# Redesigning a Minibinder Against a MoaD/ThiS Family Protein, One Mutant at a Time

The target is a MoaD/ThiS family protein from Sphingomonas.

Target sequence: MERVTSAFEYEGLQMNVRFYGRLADLLGEQMKLDMADCSIGQLRAAIADRHPLARAEILSQRVRACVHDVIAGEDHLVGAGGTVEFFPPVSGG

Starting binder sequence: SYEELKEIAKKYFNAIFDYGLGDKEIARELIEMLKEEVAKYPELADVAEKYLKGHDDVPEGNEHAMFLHIKGAQEEFEAAMEKLQ

Structure prediction before any mutation:
Amino acid sequence: MERVTSAFEYEGLQMNVRFYGRLADLLGEQMKLDMADCSIGQLRAAIADRHPLARAEILSQRVRACVHDVIAGEDHLVGAGGTVEFFPPVSGG
Amino acid sequence: SYEELKEIAKKYFNAIFDYGLGDKEIARELIEMLKEEVAKYPELADVAEKYLKGHDDVPEGNEHAMFLHIKGAQEEFEAAMEKLQ
Repeated sequence: MERVTSAFEYEGLQMNVRFYGRLADLLGEQMKLDMADCSIGQLRAAIADRHPLARAEILSQRVRACVHDVIAGEDHLVGAGGTVEFFPPVSGG
Repeated sequence: SYEELKEIAKKYFNAIFDYGLGDKEIARELIEMLKEEVAKYPELADVAEKYLKGHDDVPEGNEHAMFLHIKGAQEEFEAAMEKLQ
């Protein structure tokens, strides 16, 4: 089932992003972005551009992305109204 | 108070997400510590105990499964805190 409904209903819809662990300390627990359909990789770049202090962390491929409880690769597409969750790598803090 | 409980939950769940996703024993120890911290609130201690009991079923080395387990614990813990305010 598509998580994004028609664009007419979703005018002004934002992509929802959640961060866990130290990512939340850097970026907050939740973030809303005005982004159309994009890949996980494009989303990371957009977050990094808006939050330079978190750039190294969010661009790290060791930080995993999850969409609807499934690990999402860098080419996975997410649209407006979607939710993406990032969690930190397994190395000690 | 409710605000103190929120800070306790944030502290422990962030630590579990930072240090426990790849180390099942660290995750268990942190959940046990959280349970002790909230012992005077049975509703919260019961949530921690529920996720301690389910912890053994999380496959070792599966960071994704551990993430989902801990996310579920956090969500249920927060829901229980909302009922106490």

Everything below, from the structures to the binding outcomes, is computed; none of it has been measured in a laboratory.

## 1. D18W

Problem: Residue 18 of the binder sits on helix 1. Suppose D18W were present. Would this binder be predicted to become a poorer binder of the target?

Solution: Yes, a far poorer one by prediction, so the baseline stays as it is. In the baseline, D18 packs against the target's G21 and R22, forms a salt bridge with R22 and hydrogen-bonds to that residue's backbone. With W18, the model no longer settles on a confident placement. A likely reason is charge: tryptophan is large and neutral, so it can't pair with the positive R22 as aspartate does.

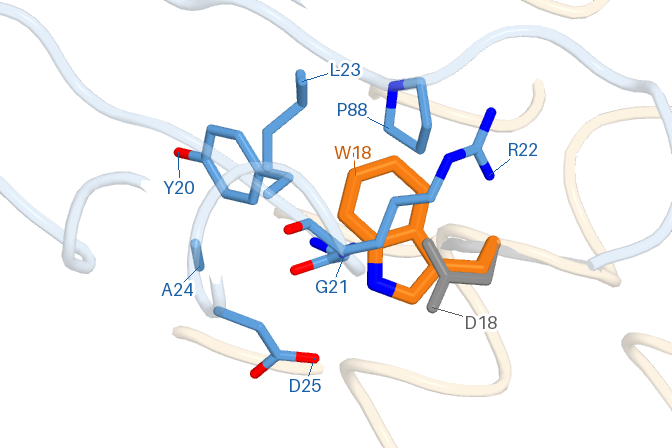
D18W on binder helix 1, with the old side chain in gray, the new one in orange and target residues including G21, R22 and D25 in blue. Here and below, any dashes link polar atoms that lie close in one sampled model; the text follows the consensus of the predictions, so the two can differ.

## 2. F17N

Problem: Next door on helix 1 is F17. Is F17N predicted to disrupt the binder's association with the target?

Solution: Yes, association is predicted to be badly disrupted, and the baseline is unchanged. F17 lays its aromatic ring against the target's Y20. The mutant has no reliable pose, so there is no new contact to read. Asparagine is smaller and polar, and probably makes a weak substitute for a greasy ring beside another aromatic residue.

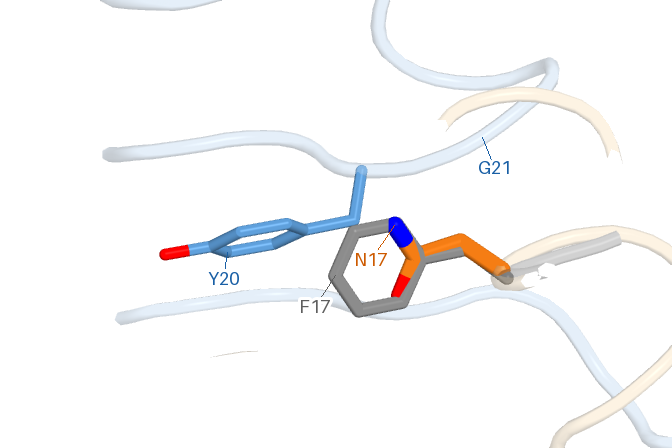
F17N on binder helix 1, shown near the target's Y20 and G21.

## 3. E63Y with H64A

Problem: Two neighbors on helix 4 change together, E63Y and H64A. Should I expect this double mutant to leave predicted binding intact, or change it?

Solution: Change it, much for the worse, according to the prediction. The baseline keeps both original residues. There, E63 forms a salt bridge with the target's R64 and packs on V90, while H64 hydrogen-bonds to the backbone of D69 and touches V70 and I71. The mutant's placement is too uncertain to show what replaces these contacts. Both mutations remove polar or charged groups, but this pair alone can't say which one matters.

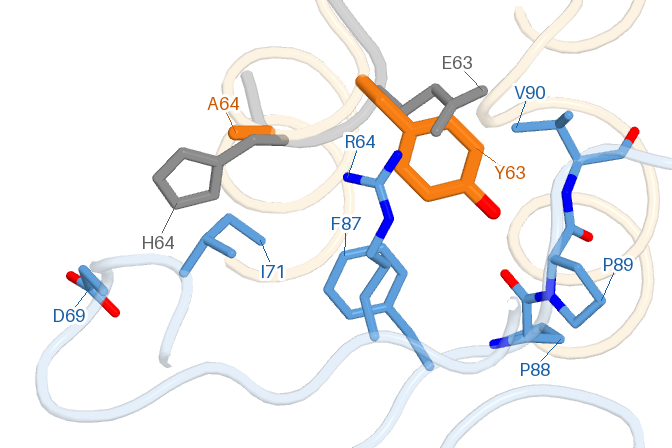
E63Y and H64A on binder helix 4, with target residues including R64, D69, I71 and V90.

## 4. E63Y

Problem: Now the first of those mutations stands alone. If the binder carried E63Y, would its predicted binding to the target get stronger?

Solution: No, it would weaken a great deal instead, and the baseline keeps E63. This single mutation is enough to lose the confident pose, so H64A isn't needed to explain the previous failure, though its own effect remains unknown. Tyrosine carries no negative charge, which plausibly costs the binder its salt bridge with the target's R64.

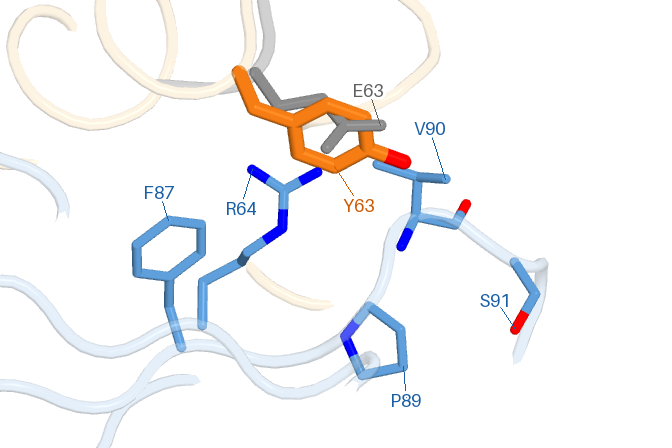
E63Y on binder helix 4, near the target's R64, F87 and V90.

## 5. K10R with I26K

Problem: One mutation falls on helix 1, K10R, and the other on helix 2, I26K. Suppose both were present. Would this binder be predicted to become a poorer binder?

Solution: No, a better one by prediction, and both mutations join the baseline. K10 has only a marginal contact with the target's D25, whereas R10 forms a salt bridge with it. Residue 26 has no steady target contact before or after. The opposite charges of R10 and D25 offer a sensible reason for the gain, but the two mutations were never separated, so neither can claim it.

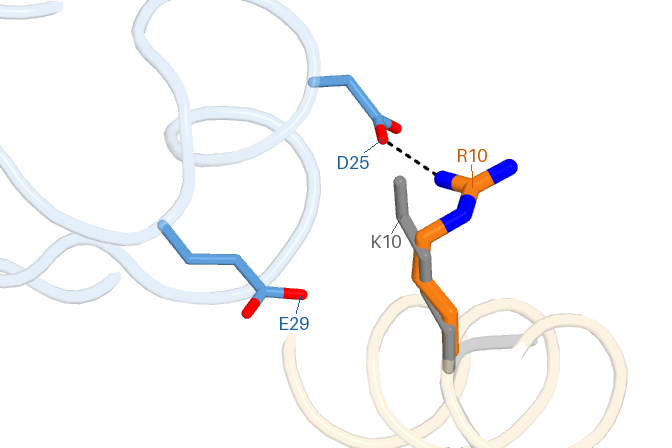
K10R on binder helix 1, near the target's D25 and E29.

## 6. L21F

Problem: L21 lies in the loop after helix 1. Is L21F predicted to disrupt the binder's association with the target?

Solution: Yes, severely, and the baseline retains leucine. L21 packs against the target's F87. Phenylalanine is also hydrophobic, yet the mutant has no dependable pose. Since greasiness is preserved, the bulkier ring is the more likely problem: there may be too little room for it here.

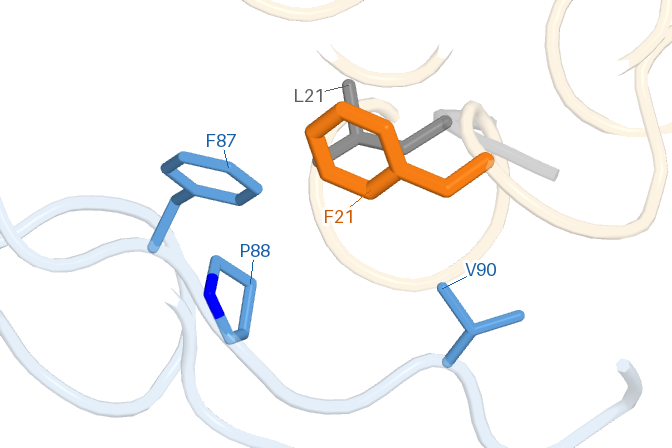
L21F in the binder loop, near the target's F87, P88 and V90.

## 7. E63K

Problem: Back on helix 4, should I expect E63K to leave predicted binding to the target intact, or change it?

Solution: Change it, sharply for the worse, so E63 remains in the baseline. The mutation swaps a negative side chain for a positive one opposite the target's positive R64. An attraction probably becomes a repulsion, and the model finds no confident arrangement for K63.

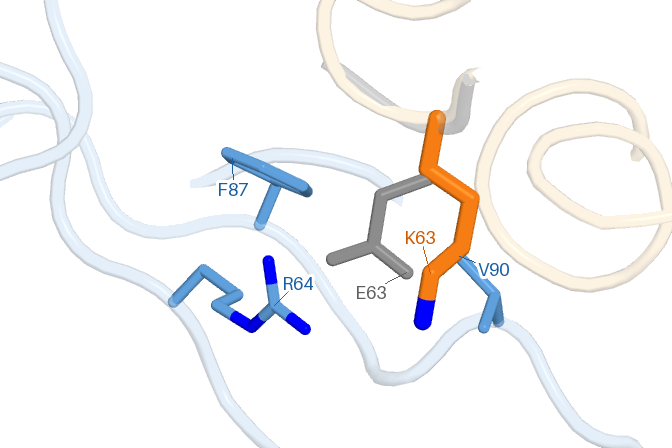
E63K on binder helix 4, near the target's R64, F87 and V90.

## 8. F67G with E75A

Problem: Two more helix 4 positions change at once, F67G and E75A. If the binder carried both, would its predicted binding get stronger?

Solution: No, it would weaken greatly, and neither mutation is kept. F67 touches four target residues, Y20, C66, E85 and F87, while E75 forms a salt bridge with R18. The mutant has no trustworthy pose. Glycine has no side chain to fill the space of a ring, and alanine has no charge to offer R18; either loss could contribute, and the pair doesn't divide the blame.

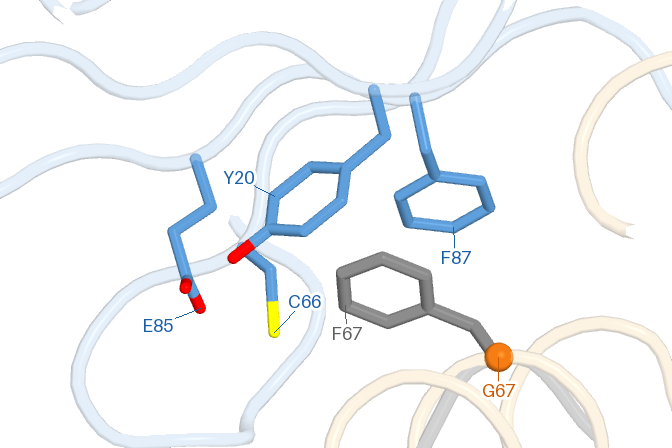
F67G on binder helix 4, near the target's Y20, C66, E85 and F87.

## 9. F17W

Problem: Position 17 returns, this time with a larger aromatic. Suppose F17W were present. Would this binder be predicted to become a poorer binder?

Solution: Yes, a far poorer one by prediction, and F17 stays in the baseline. Here the mutant does have a readable interface, and it looks richer: F17 packs on the target's Y20 and P88, while W17 keeps both and adds G21 and F87. The binder's E63 also picks up F87. The contacts therefore don't explain the drop. More touching isn't always better binding, even in a model.

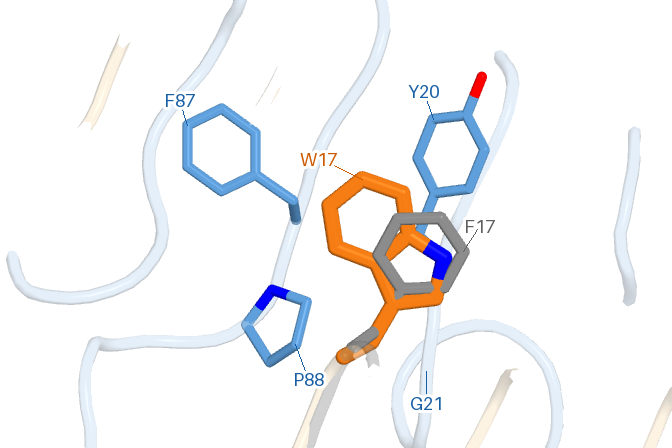
F17W on binder helix 1, near the target's Y20, G21, F87 and P88.

## 10. D18Q with H64S

Problem: This mutant combines D18Q on helix 1 with H64S on helix 4. Is it predicted to disrupt the binder's association with the target?

Solution: Yes, heavily, and the baseline keeps D18 and H64. D18 holds the target's R22 by charge and by a backbone hydrogen bond, despite sitting near the like-charged D25. H64 bonds to the backbone of D69 and packs on V70 and I71. Neither replacement has a confident pose. Glutamine is polar but uncharged, so a lost salt bridge with R22 is a fair suspicion, though H64S may share the responsibility.

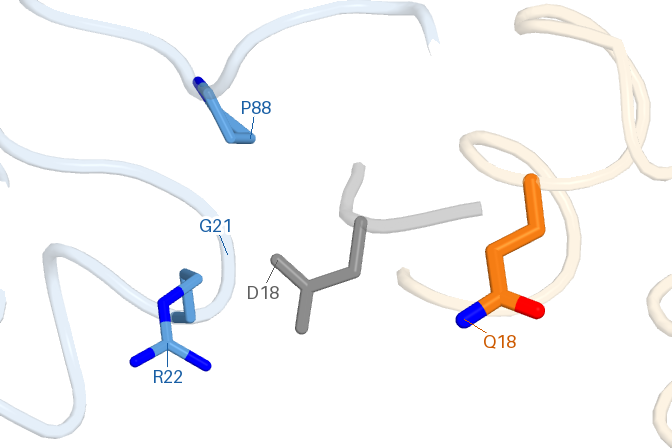
D18Q on binder helix 1, near the target's G21, R22 and P88.

## 11. H64Q

Problem: Should I expect H64Q, a single mutation on helix 4, to leave predicted binding intact, or change it?

Solution: Change it, for the better, and Q64 enters the baseline. Like H64, it packs on the target's V70 and I71 and hydrogen-bonds to the backbone of D69, but it adds a second such bond, to the backbone of I71. The neighboring E63 also packs on R64. Glutamine's polar amide, which can both donate and accept hydrogen bonds, probably suits this exposed stretch of backbone.

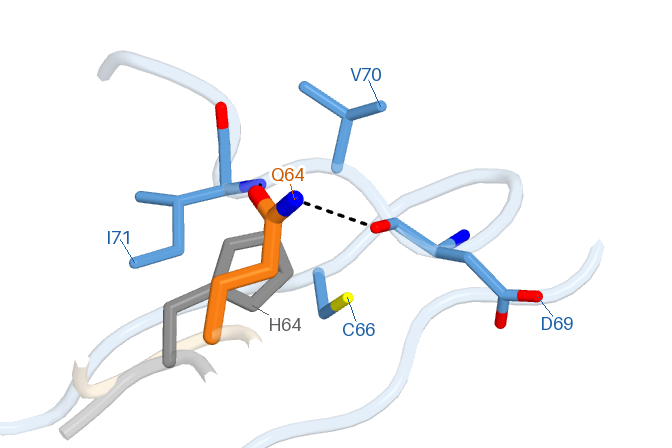
H64Q on binder helix 4, near the target's C66, D69, V70 and I71.

## 12. K71L with Q74Y

Problem: Further along helix 4, K71L and Q74Y arrive together. If the binder carried both, would its predicted binding get stronger?

Solution: No, it would weaken by a large margin, so both original residues stay in the baseline. K71 forms salt bridges with the target's D69 and E85 and packs on Y20; Q74 makes only slight contact with Y20. The model gives no firm pose for the mutant. Leucine can't pair with two acidic residues, which may well hurt, but Q74Y's share is unknown.

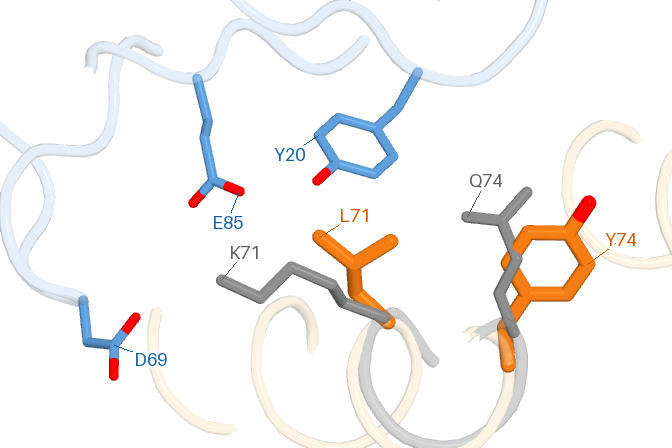
K71L and Q74Y on binder helix 4, near the target's Y20, D69 and E85.

## 13. E63D

Problem: Suppose E63D were present, a shorter side chain with the same charge. Would this binder be predicted to become a poorer binder?

Solution: No, about as good as before by prediction; with no gain, the baseline keeps E63. D63 still forms the salt bridge with the target's R64 and packs on R64 and V90, and the binder's L21 gains contact with P88. Set beside the tyrosine and lysine mutants, this suggests that negative charge matters more here than exact length.

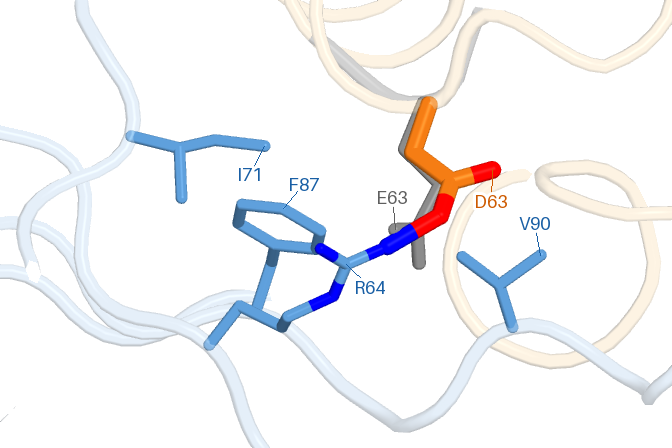
E63D on binder helix 4, near the target's R64, I71, F87 and V90.

## 14. Q74K

Problem: Is Q74K, on helix 4, predicted to disrupt the binder's association with the target?

Solution: No, association is predicted to be promoted, and K74 joins the baseline. Q74 hardly meets the target's Y20. K74 packs on it properly and forms a salt bridge with E29. A positive side chain near an acidic target residue is the likely source of the improvement.

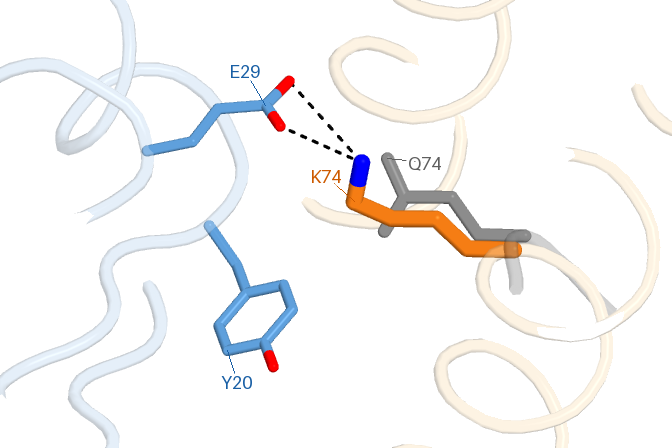
Q74K on binder helix 4, near the target's Y20 and E29.

## 15. L68M

Problem: L68 sits on helix 4. Should I expect L68M to leave predicted binding intact, or change it?

Solution: Change it, plainly for the worse, so L68 stays in the baseline. Both leucine and methionine pack on the target's D69, and no other contact shifts. The contacts offer no explanation for the loss.

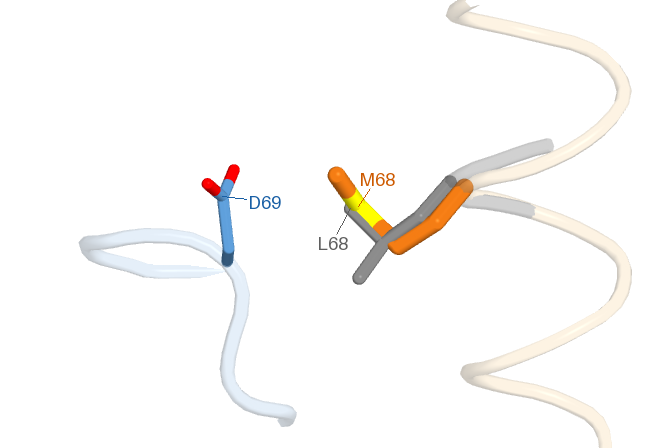
L68M on binder helix 4, near the target's D69.

## 16. F67Y

Problem: If the binder carried F67Y, which adds one hydroxyl group to the ring on helix 4, would its predicted binding get stronger?

Solution: No, it would weaken markedly, and the baseline keeps F67. F67 packs on the target's Y20, C66, E85 and F87; Y67 holds on to only C66 and F87. The added hydroxyl makes the ring more polar, which may be a poor match for this largely hydrophobic contact.

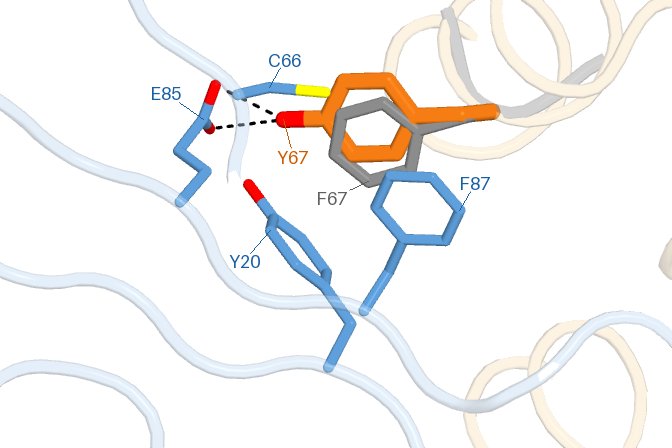
F67Y on binder helix 4, near the target's Y20, C66, E85 and F87.

## 17. Q64L with F67Y

Problem: F67Y comes back, now alongside Q64L. Suppose both were present. Would this binder be predicted to become a poorer binder?

Solution: Yes, a far poorer one by prediction, and the baseline is unchanged. This time Y67 touches all four of F67's target residues and even hydrogen-bonds to E85, yet the mutant still fares badly. L64, meanwhile, loses both backbone hydrogen bonds and its contact with V70, and F17 lets go of P88. Leucine can't make side-chain hydrogen bonds, a plausible cost, but F67Y was already harmful alone, so Q64L's part stays unclear.

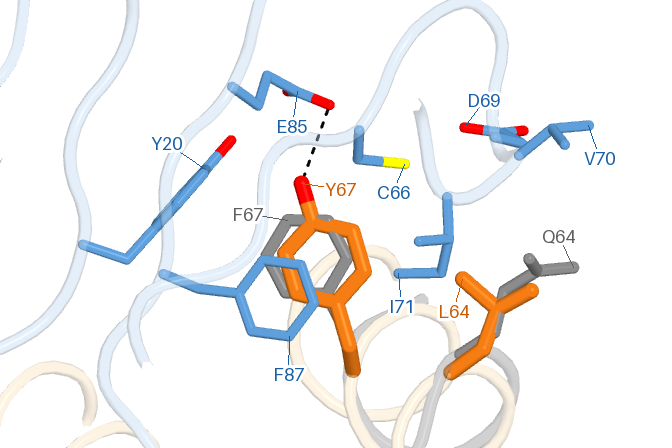
Q64L and F67Y on binder helix 4, near target residues including Y20, D69, I71 and E85.

## The final design

The best design is the baseline after Q74K. It carries K10R, I26K, H64Q and Q74K, and is predicted to bind far better than the starting binder.

Final binder sequence: SYEELKEIARKYFNAIFDYGLGDKEKARELIEMLKEEVAKYPELADVAEKYLKGHDDVPEGNEQAMFLHIKGAKEEFEAAMEKLQ

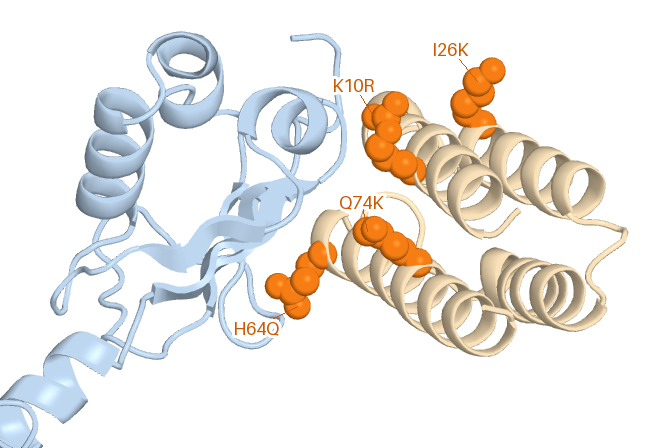
The whole final complex, with the target in pale blue, the binder in pale orange and the side chains that differ from the start as orange spheres.

## What this target wants from a binder

The predictions favor a hydrophobic center ringed by well-matched charges. At the center, F67 and F17 work best as phenylalanine. Tyrosine at 67 does badly, and at 17 both asparagine and tryptophan do, the latter despite extra contacts. L21 and L68 favor leucine; avoid phenylalanine at 21 and methionine at 68.

Around them, charge should oppose charge. Position 63 needs a negative side chain facing the target's R64: glutamate and aspartate are predicted to perform alike, while tyrosine and lysine fail. D18 answers R22, and both replacements fail, though glutamine was tested only alongside H64S. Lysine at 74 helps, probably through E29. K71 faces D69 and E85, and R10 faces D25; both roles make chemical sense, but each was tested only in a pair. The same doubt covers E75 and its partner R18.

Position 64 favors a polar side chain that can reach the target's backbone at D69 and I71, and glutamine is predicted to beat histidine. Alanine, serine and leucine appeared there only in failing combinations, so their own effects remain open.